The target is a formyltransferase domain-containing protein from Campylobacter.

Target sequence: MNEVKEIFVSIGRDDINESMGSLLSCGVIDSMDIMALVSAIENRYKKSLDAQFITRDSFESFEAIKDMIDRAFGS

Starting antibody Fv, numbered sequentially along each chain: VH: QVQLVQSGAEVKKPGASVKVSCKASGYTFTGHAMHWVRQAPGQGLEWMGRINPYTGNTKYAPRLQDRVTMTRDTSTSTVYMELSSLRSEDTAVYYCARYYVGGLDYWGQGTTVTVSS VL: DVVMTQSPLSLPVTLGQPASISCKSSQSLVDITFTILLNWFQQRPGQSPRRLIYWGSERVSGVPDRFSGSGSGTDFTLKISRVEAEDVGVYYCMQSDQAPYTFGQGTRLEIK

Structure prediction before any mutation:
């Protein structure tokens, strides 16, 4: 979860933390935040994030974002 | 039974400030962003900004960002909007509205602010 | 800022007849998750706005099914299949794709 926090901080959203849920549905983050998150994720991992992973559900929590990164970039 | 109950009407002189309150009930106050929208007499709707009630983080409409301040008190489930350096064109009904799924689902009853010399 | 343009601005309708309101945005309202961030509101005389439609076409629970939203990209339509007396008011579209959120000018629906 530390890496997801670092990603949020990198886009200027140090106010977001791991205890929060329903980030997108409840308007804590918006579509511009998602665009910034996608860009920051791709820069951090030096890989393209496939459009199939860029869904509203993928951005609702720290856990959802981490799971999306794991599914998209796998180890 | 989500409810947003706003403070009463205000009459102000140019150059003054106004602070409008919006008390939320019937849902988890800190879980949803709260927005402010105003409507001048006989006019359409203008978005003013929003606050994240959990952290206090704000985003303001660029036209108003120099004059608007949004705050909250989590102990009373209340958000506040303060508009300073009032002008006659700030005469409007001011609404708070809760964000849910793509937009603004519940609205307060509105607070009339009249700015006259 | 995204400009929202409604037409017509005044819409007199005979009871029981259909009504159609157009909303056009100056840029696409489809976000990176492929979601249409377009809302429709009704404001009855003397009342706060009430959300009717979100995501371009999804009806809010409790809104009568005579209301429907459609459209894509930049062109959106709110339809009322059979206008009733209680439908009198002003209708607004709103984009929530990017701040500042912006509204159309409103369409005033009246019974003629």
């Amino acid at each position: 979860m530390n890496e997801v926090k670092e990603i949020f901080v990198s886009i200027g959203r140090d106010d977001i933390n791991e205890s929060m849920g329903s980030l997108l549905s409840c308007g804590v983050i918006d579509s511009m935040d998602i665009m910034a998150l996608v860009s920051a994720i791709e820069n951090r991992y030096k890989k393209s994030l496939d459009a199939q992973f860029i869904t509203r559900d993928s951005f609702e929590s720290f856990e959802a974002i981490k799971d999306m990164i794991d599914r998209a970039f796998g180890s | 039974q989500v409810q947003l109950v706003q403070s009463g009407a205000e009459v102000k002189k140019p150059g003054a400030s106004v602070k409008v309150s919006c008390k939320a009930s019937g849902y988890t106050f800190t879980g949803h962003a709260m927005h402010w929208v105003r409507q001048a007499p006989g006019q359409g709707l203008e978005w003013m900004g929003r606050i994240n009630p959990y952290t206090g983080n704000t985003k303001y409409a660029p036209r108003l960002q120099d004059r608007v301040t949004m705050t909250r008190d989590t102990s009373t489930s209340t958000v506040y909007m303060e508009l300073s350096s009032l002008r006659s064109e700030d005469t409007a009904v001011y609404y708070c509205a809760r964000y849910y799924v793509g937009g603004l689902d519940y609205w307060g009853q509105g607070t009339t602010v009249t700015v006259s010399s | 800022d995204v400009v929202m343009t409604q037409s017509p601005l005044s819409l007199p309708v005979t009871l029981g007849q259909p009504a159609s309101i157009s909303c056009k945005s100056s840029q696409s309202l489809v976000d990176i998750t492929f979601t249409i961030l377009l809302n429709w509101f009704q404001q009855r005389p003397g009342q706060s706005p009430r959300r009717l439609i979100y995501w371009g076409s999804e009806r809010v629970s409790g809104v009568p099914d005579r209301f429907s939203g459609s459209g894509s990209g930049t062109d959106f339509t709110l339809k009322i299949s059979r206008v009733e007396a209680e439908d009198v008011g002003v209708y607004y579209c709103m984009q929530s794709d990017q701040a500042p959120y912006t509204f159309g000018q409103g369409t005033r629906l009246e019974i003629k």

All structures and binding outcomes here are computed predictions, and none has been checked by experiment.

## Round 1: heavy-chain Asn57

Heavy-chain Asn57, in CDR-H2, rests against target Asp15. What does Asn57→His do to predicted binding?

Computed binding stays about level, so the starting antibody remains the working design. Histidine keeps the Asp15 contact, and a salt bridge appears between heavy-chain Lys59 and target Asp30 without evident benefit. Either polar side chain seems acceptable here.

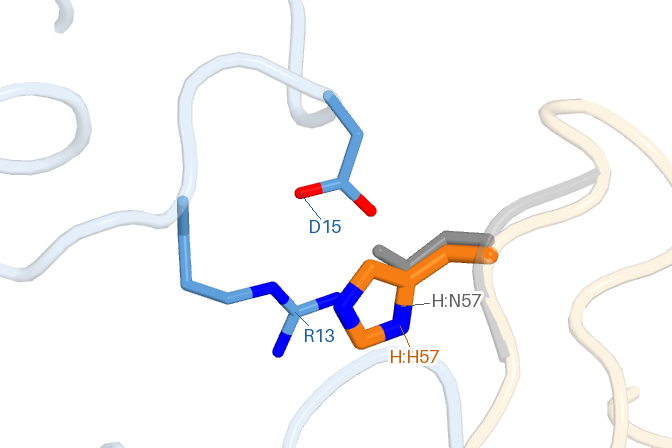
Heavy-chain Asn57→His near target Arg13 and Asp15, with the old side chain gray, the new one orange and target residues blue. Here and below, any dashes link polar atoms that lie close in one sampled model; the text follows the consensus of the predictions, so the two can differ.

## Round 2: heavy-chain Val101

In CDR-H3, the backbone of heavy-chain Val101 hydrogen-bonds to the backbone of target Ser25. How does Val101→His fare?

It ranks lower, and valine stays. Histidine preserves the backbone bond and adds packing against Ser25, but light-chain Asp31 loses its salt bridge to target Arg56. A polar ring may suit this spot poorly, though the contacts do not settle the cause.

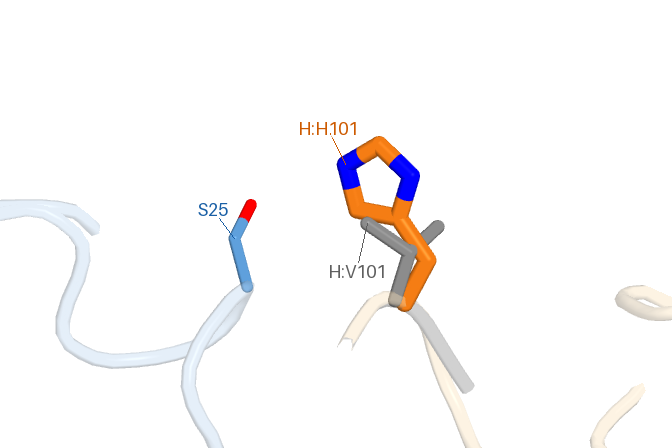
Heavy-chain Val101→His beside target Ser25.

## Round 3: light-chain Asp97

Light-chain Asp97, in CDR-L3, only grazes target Ser31 and Met32. What follows from Asp97→Ile?

Computed binding goes up, and Ile97 joins the working design. Isoleucine makes the same faint contacts, while the salt bridge from light-chain Asp31 to target Arg56 disappears, so the contacts do not explain the gain. Removing a negative charge near an acidic target may help.

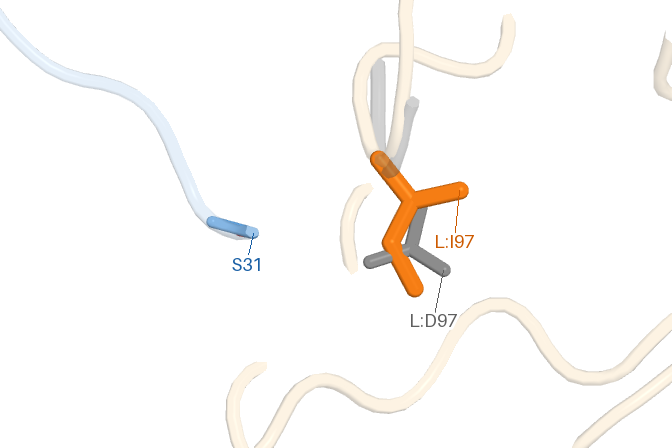
Light-chain Asp97→Ile beside target Ser31.

## Round 4: heavy-chain Val101

Heavy-chain Val101 still holds target Ser25 through a backbone hydrogen bond. Does the longer aliphatic side chain of Val101→Leu change the prediction?

The ranking hardly moves, and valine is retained. Leucine keeps the bond and also leans against Ser25. A bond between backbones needs no particular side chain, and the added packing appears to be worth little.

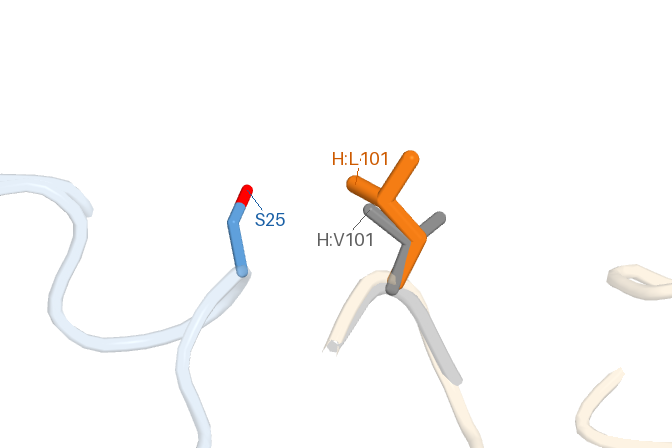
Heavy-chain Val101→Leu with target Ser25.

## Round 5: light-chain Leu37

Light-chain Leu37, in CDR-L1, makes only glancing contact with target Ser31. What happens with Leu37→Ala?

The calculation disfavors it, so leucine stays. Alanine has no lasting contact with the target, and a hydrogen bond between heavy-chain Tyr54 and target Ser19 is lost elsewhere. Leucine may support the shape of the binding loops, a job that requires little direct contact with the target.

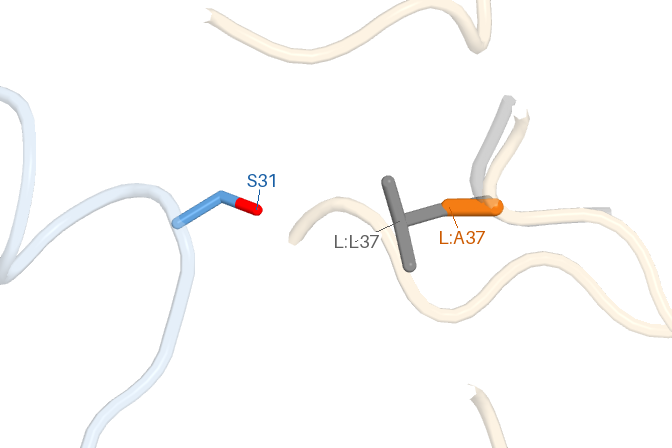
Light-chain Leu37→Ala with target Ser31.

## Round 6: light-chain Trp55

Light-chain Trp55, in CDR-L2, lies against target Arg56. How does Trp55→Ala compare with the working design?

It comes out behind in the prediction and is dropped. Alanine makes no consistent contact with the target. A broad aromatic ring is a good partner for the flat, charged end of arginine, and a methyl group probably cannot replace that surface.

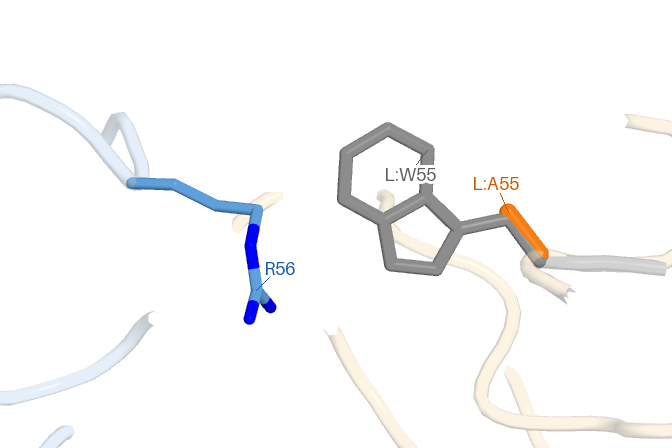
Light-chain Trp55→Ala with target Arg56.

## Round 7: light-chain Thr33

Light-chain Thr33, in CDR-L1, nestles among target Ile34, Ile54, Thr55 and Arg56. What is the effect of Thr33→Leu?

Computed binding goes down, and threonine is kept. Leucine touches the same residues and also reaches target Phe59. However, light-chain Ile32 loses its packing against target Ile54, as does light-chain Thr35 against target Arg56. The larger side chain likely gains its own contact by displacing its neighbors in the loop.

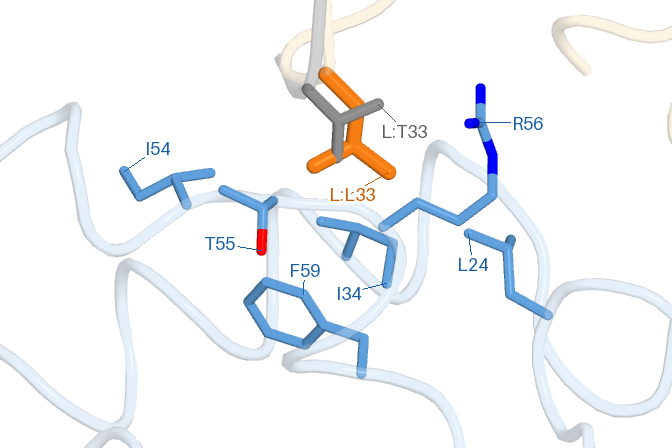
Light-chain Thr33→Leu among target Leu24, Ile34, Ile54, Thr55, Arg56 and Phe59.

## Round 8: heavy-chain Tyr99

Heavy-chain Tyr99, in CDR-H3, lies across target Ser25, Cys26 and Gly27. Where does Tyr99→Lys rank?

It ranks far lower, so tyrosine remains. Lysine touches Cys26 and Gly27 but loses Ser25, and a new hydrogen bond from heavy-chain Asn57 to target Asp15 does not compensate. The likely costs are the loss of a broad ring and the placement of a charge against an uncharged stretch of the target.

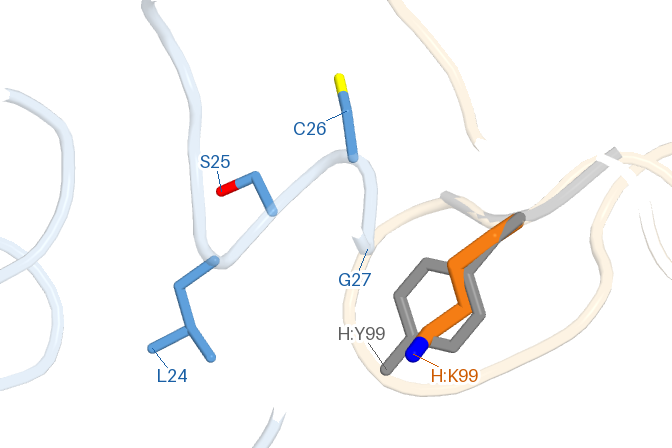
Heavy-chain Tyr99→Lys with target Leu24, Ser25, Cys26 and Gly27.

## Round 9: light-chain Thr35

Light-chain Thr35, in CDR-L1, both touches and hydrogen-bonds to target Arg56. What does the calculation make of Thr35→Gln?

It finds little difference, and threonine stays. Glutamine keeps the packing but not the hydrogen bond. Target Arg56 gains a salt bridge with light-chain Asp31 and a hydrogen bond with light-chain Thr33, while losing contact with light-chain Trp55. The arginine seems to trade one set of partners for a comparable one.

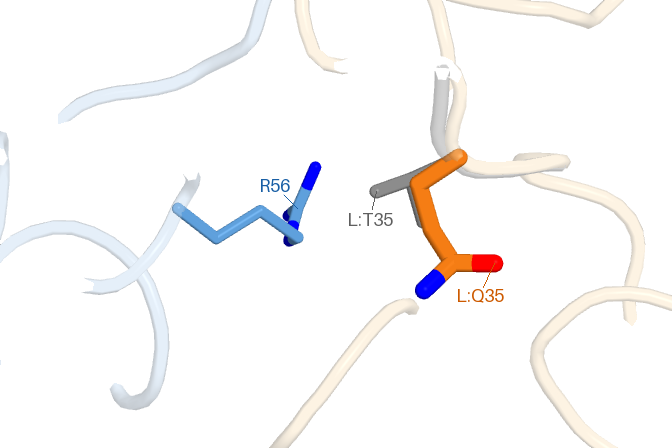
Light-chain Thr35→Gln beside target Arg56.

## Round 10: heavy-chain Arg50

Heavy-chain Arg50, in CDR-H2, sits close to another positive charge, target Arg13. What comes of Arg50→Tyr?

The prediction is essentially a tie, and arginine is retained. Tyrosine removes the pairing of like charges and just brushes target Gly27. Elsewhere, heavy-chain Asn57 hydrogen-bonds to target Asp15, and light-chain Asp31 regains its salt bridge to target Arg56. These changes look helpful, so the contacts leave the flat result unexplained.

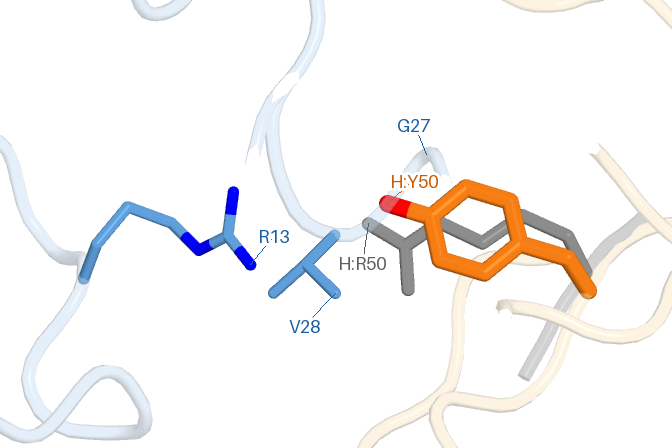
Heavy-chain Arg50→Tyr with target Arg13, Gly27 and Val28.

## Round 11: heavy-chain Gly31

Heavy-chain Gly31, in CDR-H1, has only marginal contact with target Cys26 and Val28. How does Gly31→Lys fare?

The calculation favors it, and Lys31 is carried forward. The new residue settles against Cys26. Giving this position a side chain may add contact surface or steady a loop that glycine leaves flexible. No salt bridge appears, so there is little reason to credit the charge.

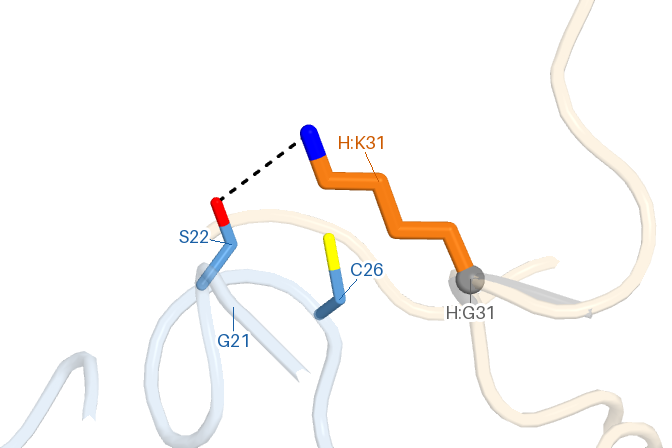
Heavy-chain Gly31→Lys with target Gly21, Ser22 and Cys26.

## Round 12: heavy-chain Val101

With heavy-chain Lys31 in place, heavy-chain Val101 retains its backbone bond to target Ser25. What does Val101→Leu do in this setting?

Once more, computed binding is about unchanged, and valine stays. Leucine again preserves the bond and adds contact with Ser25. Histidine made the same contacts yet ranked lower, which suggests that aliphatic character matters more here than extra packing.

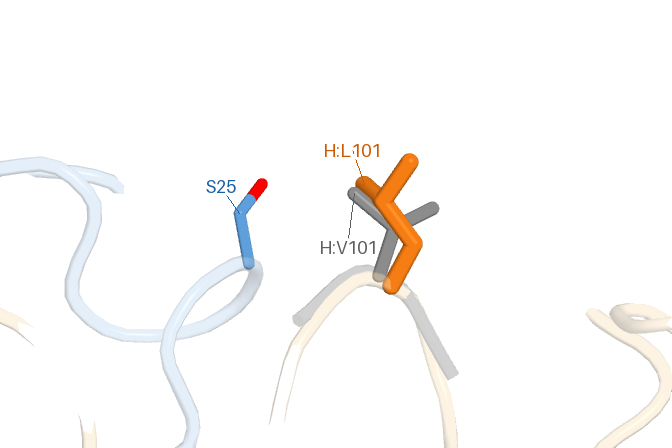
Heavy-chain Val101→Leu next to target Ser25.

## Round 13: heavy-chain Tyr99

Heavy-chain Tyr99 still covers target Ser25, Cys26 and Gly27. What happens when Tyr99→Gln puts a neutral amide there?

Computed binding falls, and the substitution is set aside. Like lysine, glutamine keeps Cys26 and Gly27 but gives up Ser25. Since a neutral replacement also ranks lower, charge alone is unlikely to explain the lysine result, and the ring's coverage probably matters in both cases.

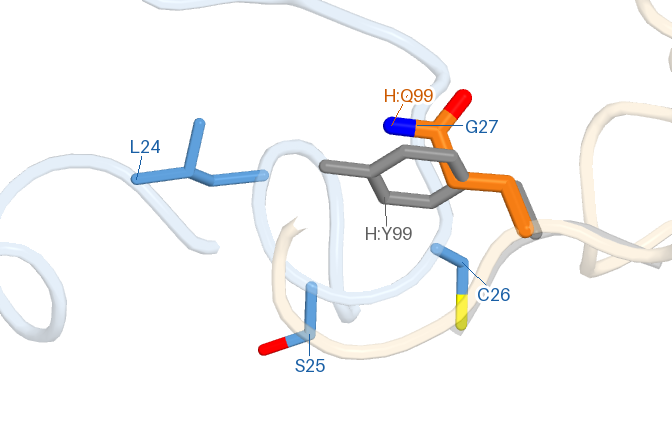
Heavy-chain Tyr99→Gln with target Leu24, Ser25, Cys26 and Gly27.

## Round 14: heavy-chain Asn52

Heavy-chain Asn52, in CDR-H2, lightly brushes target Asp15, Met20 and Val28. How does Asn52→Ile compare?

It comes out ahead in the prediction, and Ile52 enters the working design. Isoleucine fits against Val28. In the same loop, heavy-chain Thr55 gains contact with target Met20, and heavy-chain Lys59 forms a salt bridge with target Asp30. A nonpolar side chain probably matches the valine and methionine surface better than an amide does.

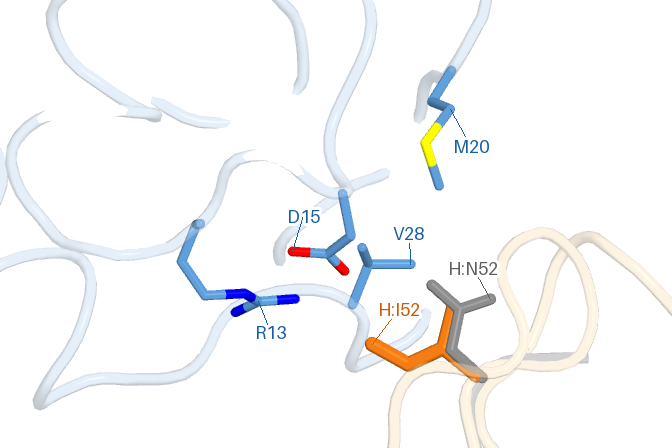
Heavy-chain Asn52→Ile with target Arg13, Asp15, Met20 and Val28.

## Round 15: heavy-chain Lys31

Heavy-chain Lys31 rests on target Cys26. What is the effect of trimming it with Lys31→Ala?

The two designs rank about equally, and lysine stays. Alanine only skims target Cys26 and Val28, much as glycine did. Neither lysine's charge nor its closer contact therefore seems essential, and the earlier gain may have come from replacing glycine with a residue that restrains the backbone.

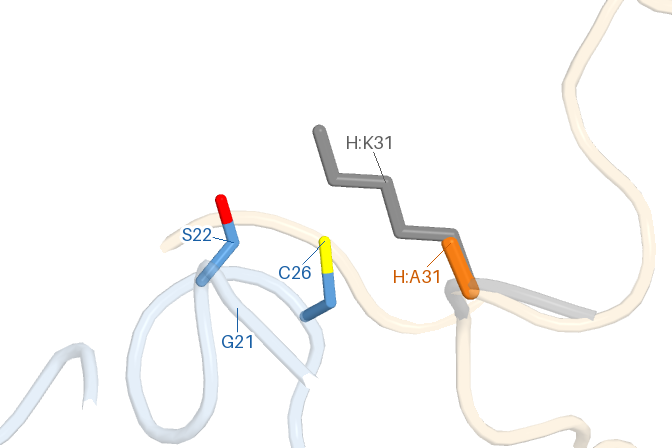
Heavy-chain Lys31→Ala with target Gly21, Ser22 and Cys26.

## Round 16: heavy-chain Thr55

Heavy-chain Thr55, in CDR-H2, contacts target Asp15 and Met20. What does Thr55→Lys do beside this acidic residue?

Computed binding holds steady, so threonine is kept. Lysine touches Asp15 without forming a salt bridge and loses Met20. Hydrogen bonds appear from heavy-chain Tyr54 to target Asn17 and from heavy-chain Asn57 to target Asp15, perhaps offsetting the lost packing.

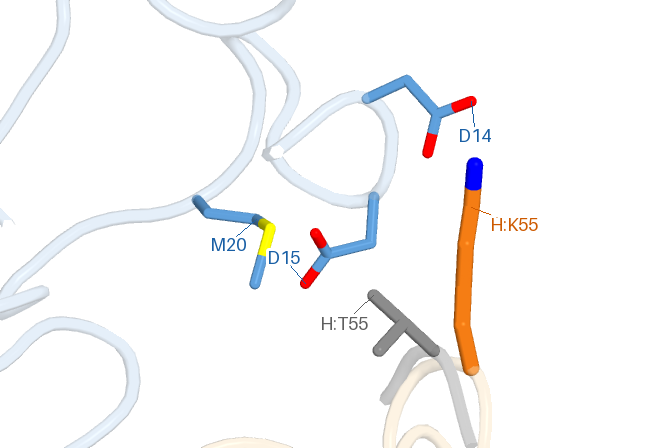
Heavy-chain Thr55→Lys with target Asp14, Asp15 and Met20.

## Round 17: heavy-chain Ile52

Heavy-chain Ile52 sits against target Val28. Where does Ile52→Val, shorter by one carbon, rank?

It ranks alongside the working design, which keeps isoleucine. Valine maintains the Val28 contact, suggesting that either branched, nonpolar side chain is enough for this patch.

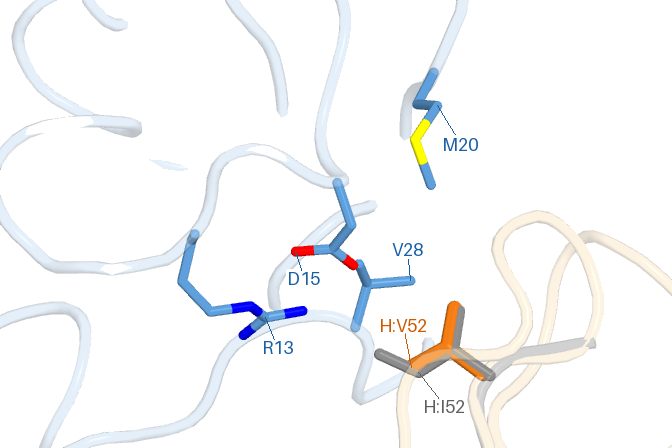
Heavy-chain Ile52→Val with target Arg13, Asp15, Met20 and Val28.

## What the predictions favor

The best design overall carries light-chain Asp97→Ile, heavy-chain Gly31→Lys and heavy-chain Asn52→Ile. It ranks far higher than the start, and its interface is predicted with confidence.

Final sequence: VH: QVQLVQSGAEVKKPGASVKVSCKASGYTFTKHAMHWVRQAPGQGLEWMGRIIPYTGNTKYAPRLQDRVTMTRDTSTSTVYMELSSLRSEDTAVYYCARYYVGGLDYWGQGTTVTVSS VL: DVVMTQSPLSLPVTLGQPASISCKSSQSLVDITFTILLNWFQQRPGQSPRRLIYWGSERVSGVPDRFSGSGSGTDFTLKISRVEAEDVGVYYCMQSIQAPYTFGQGTRLEIK

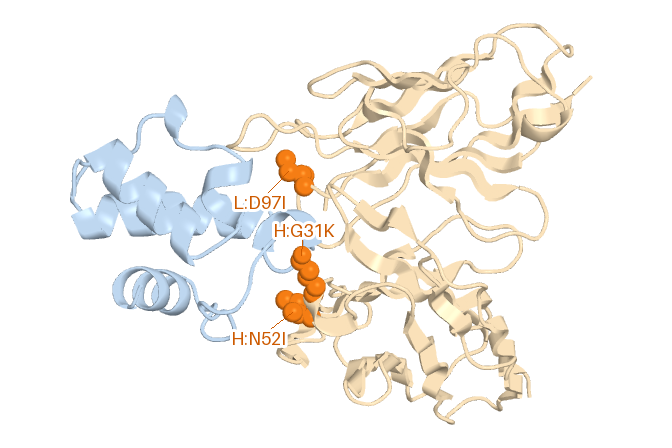
The final complex, with the target pale blue, the antibody pale orange and side chains that differ from the start as orange spheres.

The modelled heavy chain grips the target from Ser25 to Val28. Heavy-chain Ala33 and Val101 supply backbone hydrogen bonds, while heavy-chain His32, Tyr99 and Tyr100 provide packing. On this chain the predictions favor the tyrosine ring at 99, an aliphatic residue at 101, isoleucine or valine at 52, and lysine or alanine over glycine at 31. Heavy-chain positions 50, 55 and 57 each tolerate the substitution tried.

The light chain meets the target around Ser31, Ile34 and Ile54 to Arg56. On this chain the predictions favor compact threonine at 33, tryptophan at 55 against target Arg56, leucine over alanine at 37, and isoleucine over aspartate at 97. The last two matter despite scant direct contact.

The calculations argue against flexible polar replacements for heavy-chain Tyr99, histidine at heavy-chain 101, leucine's added bulk at light-chain 33, and cutting light-chain Leu37 or Trp55 down to alanine. Extra hydrogen bonds and salt bridges often leave the ranking unchanged. Predicted binding to this target is better served by preserving aromatic contacts and fitting suitably sized nonpolar side chains to its nonpolar surface.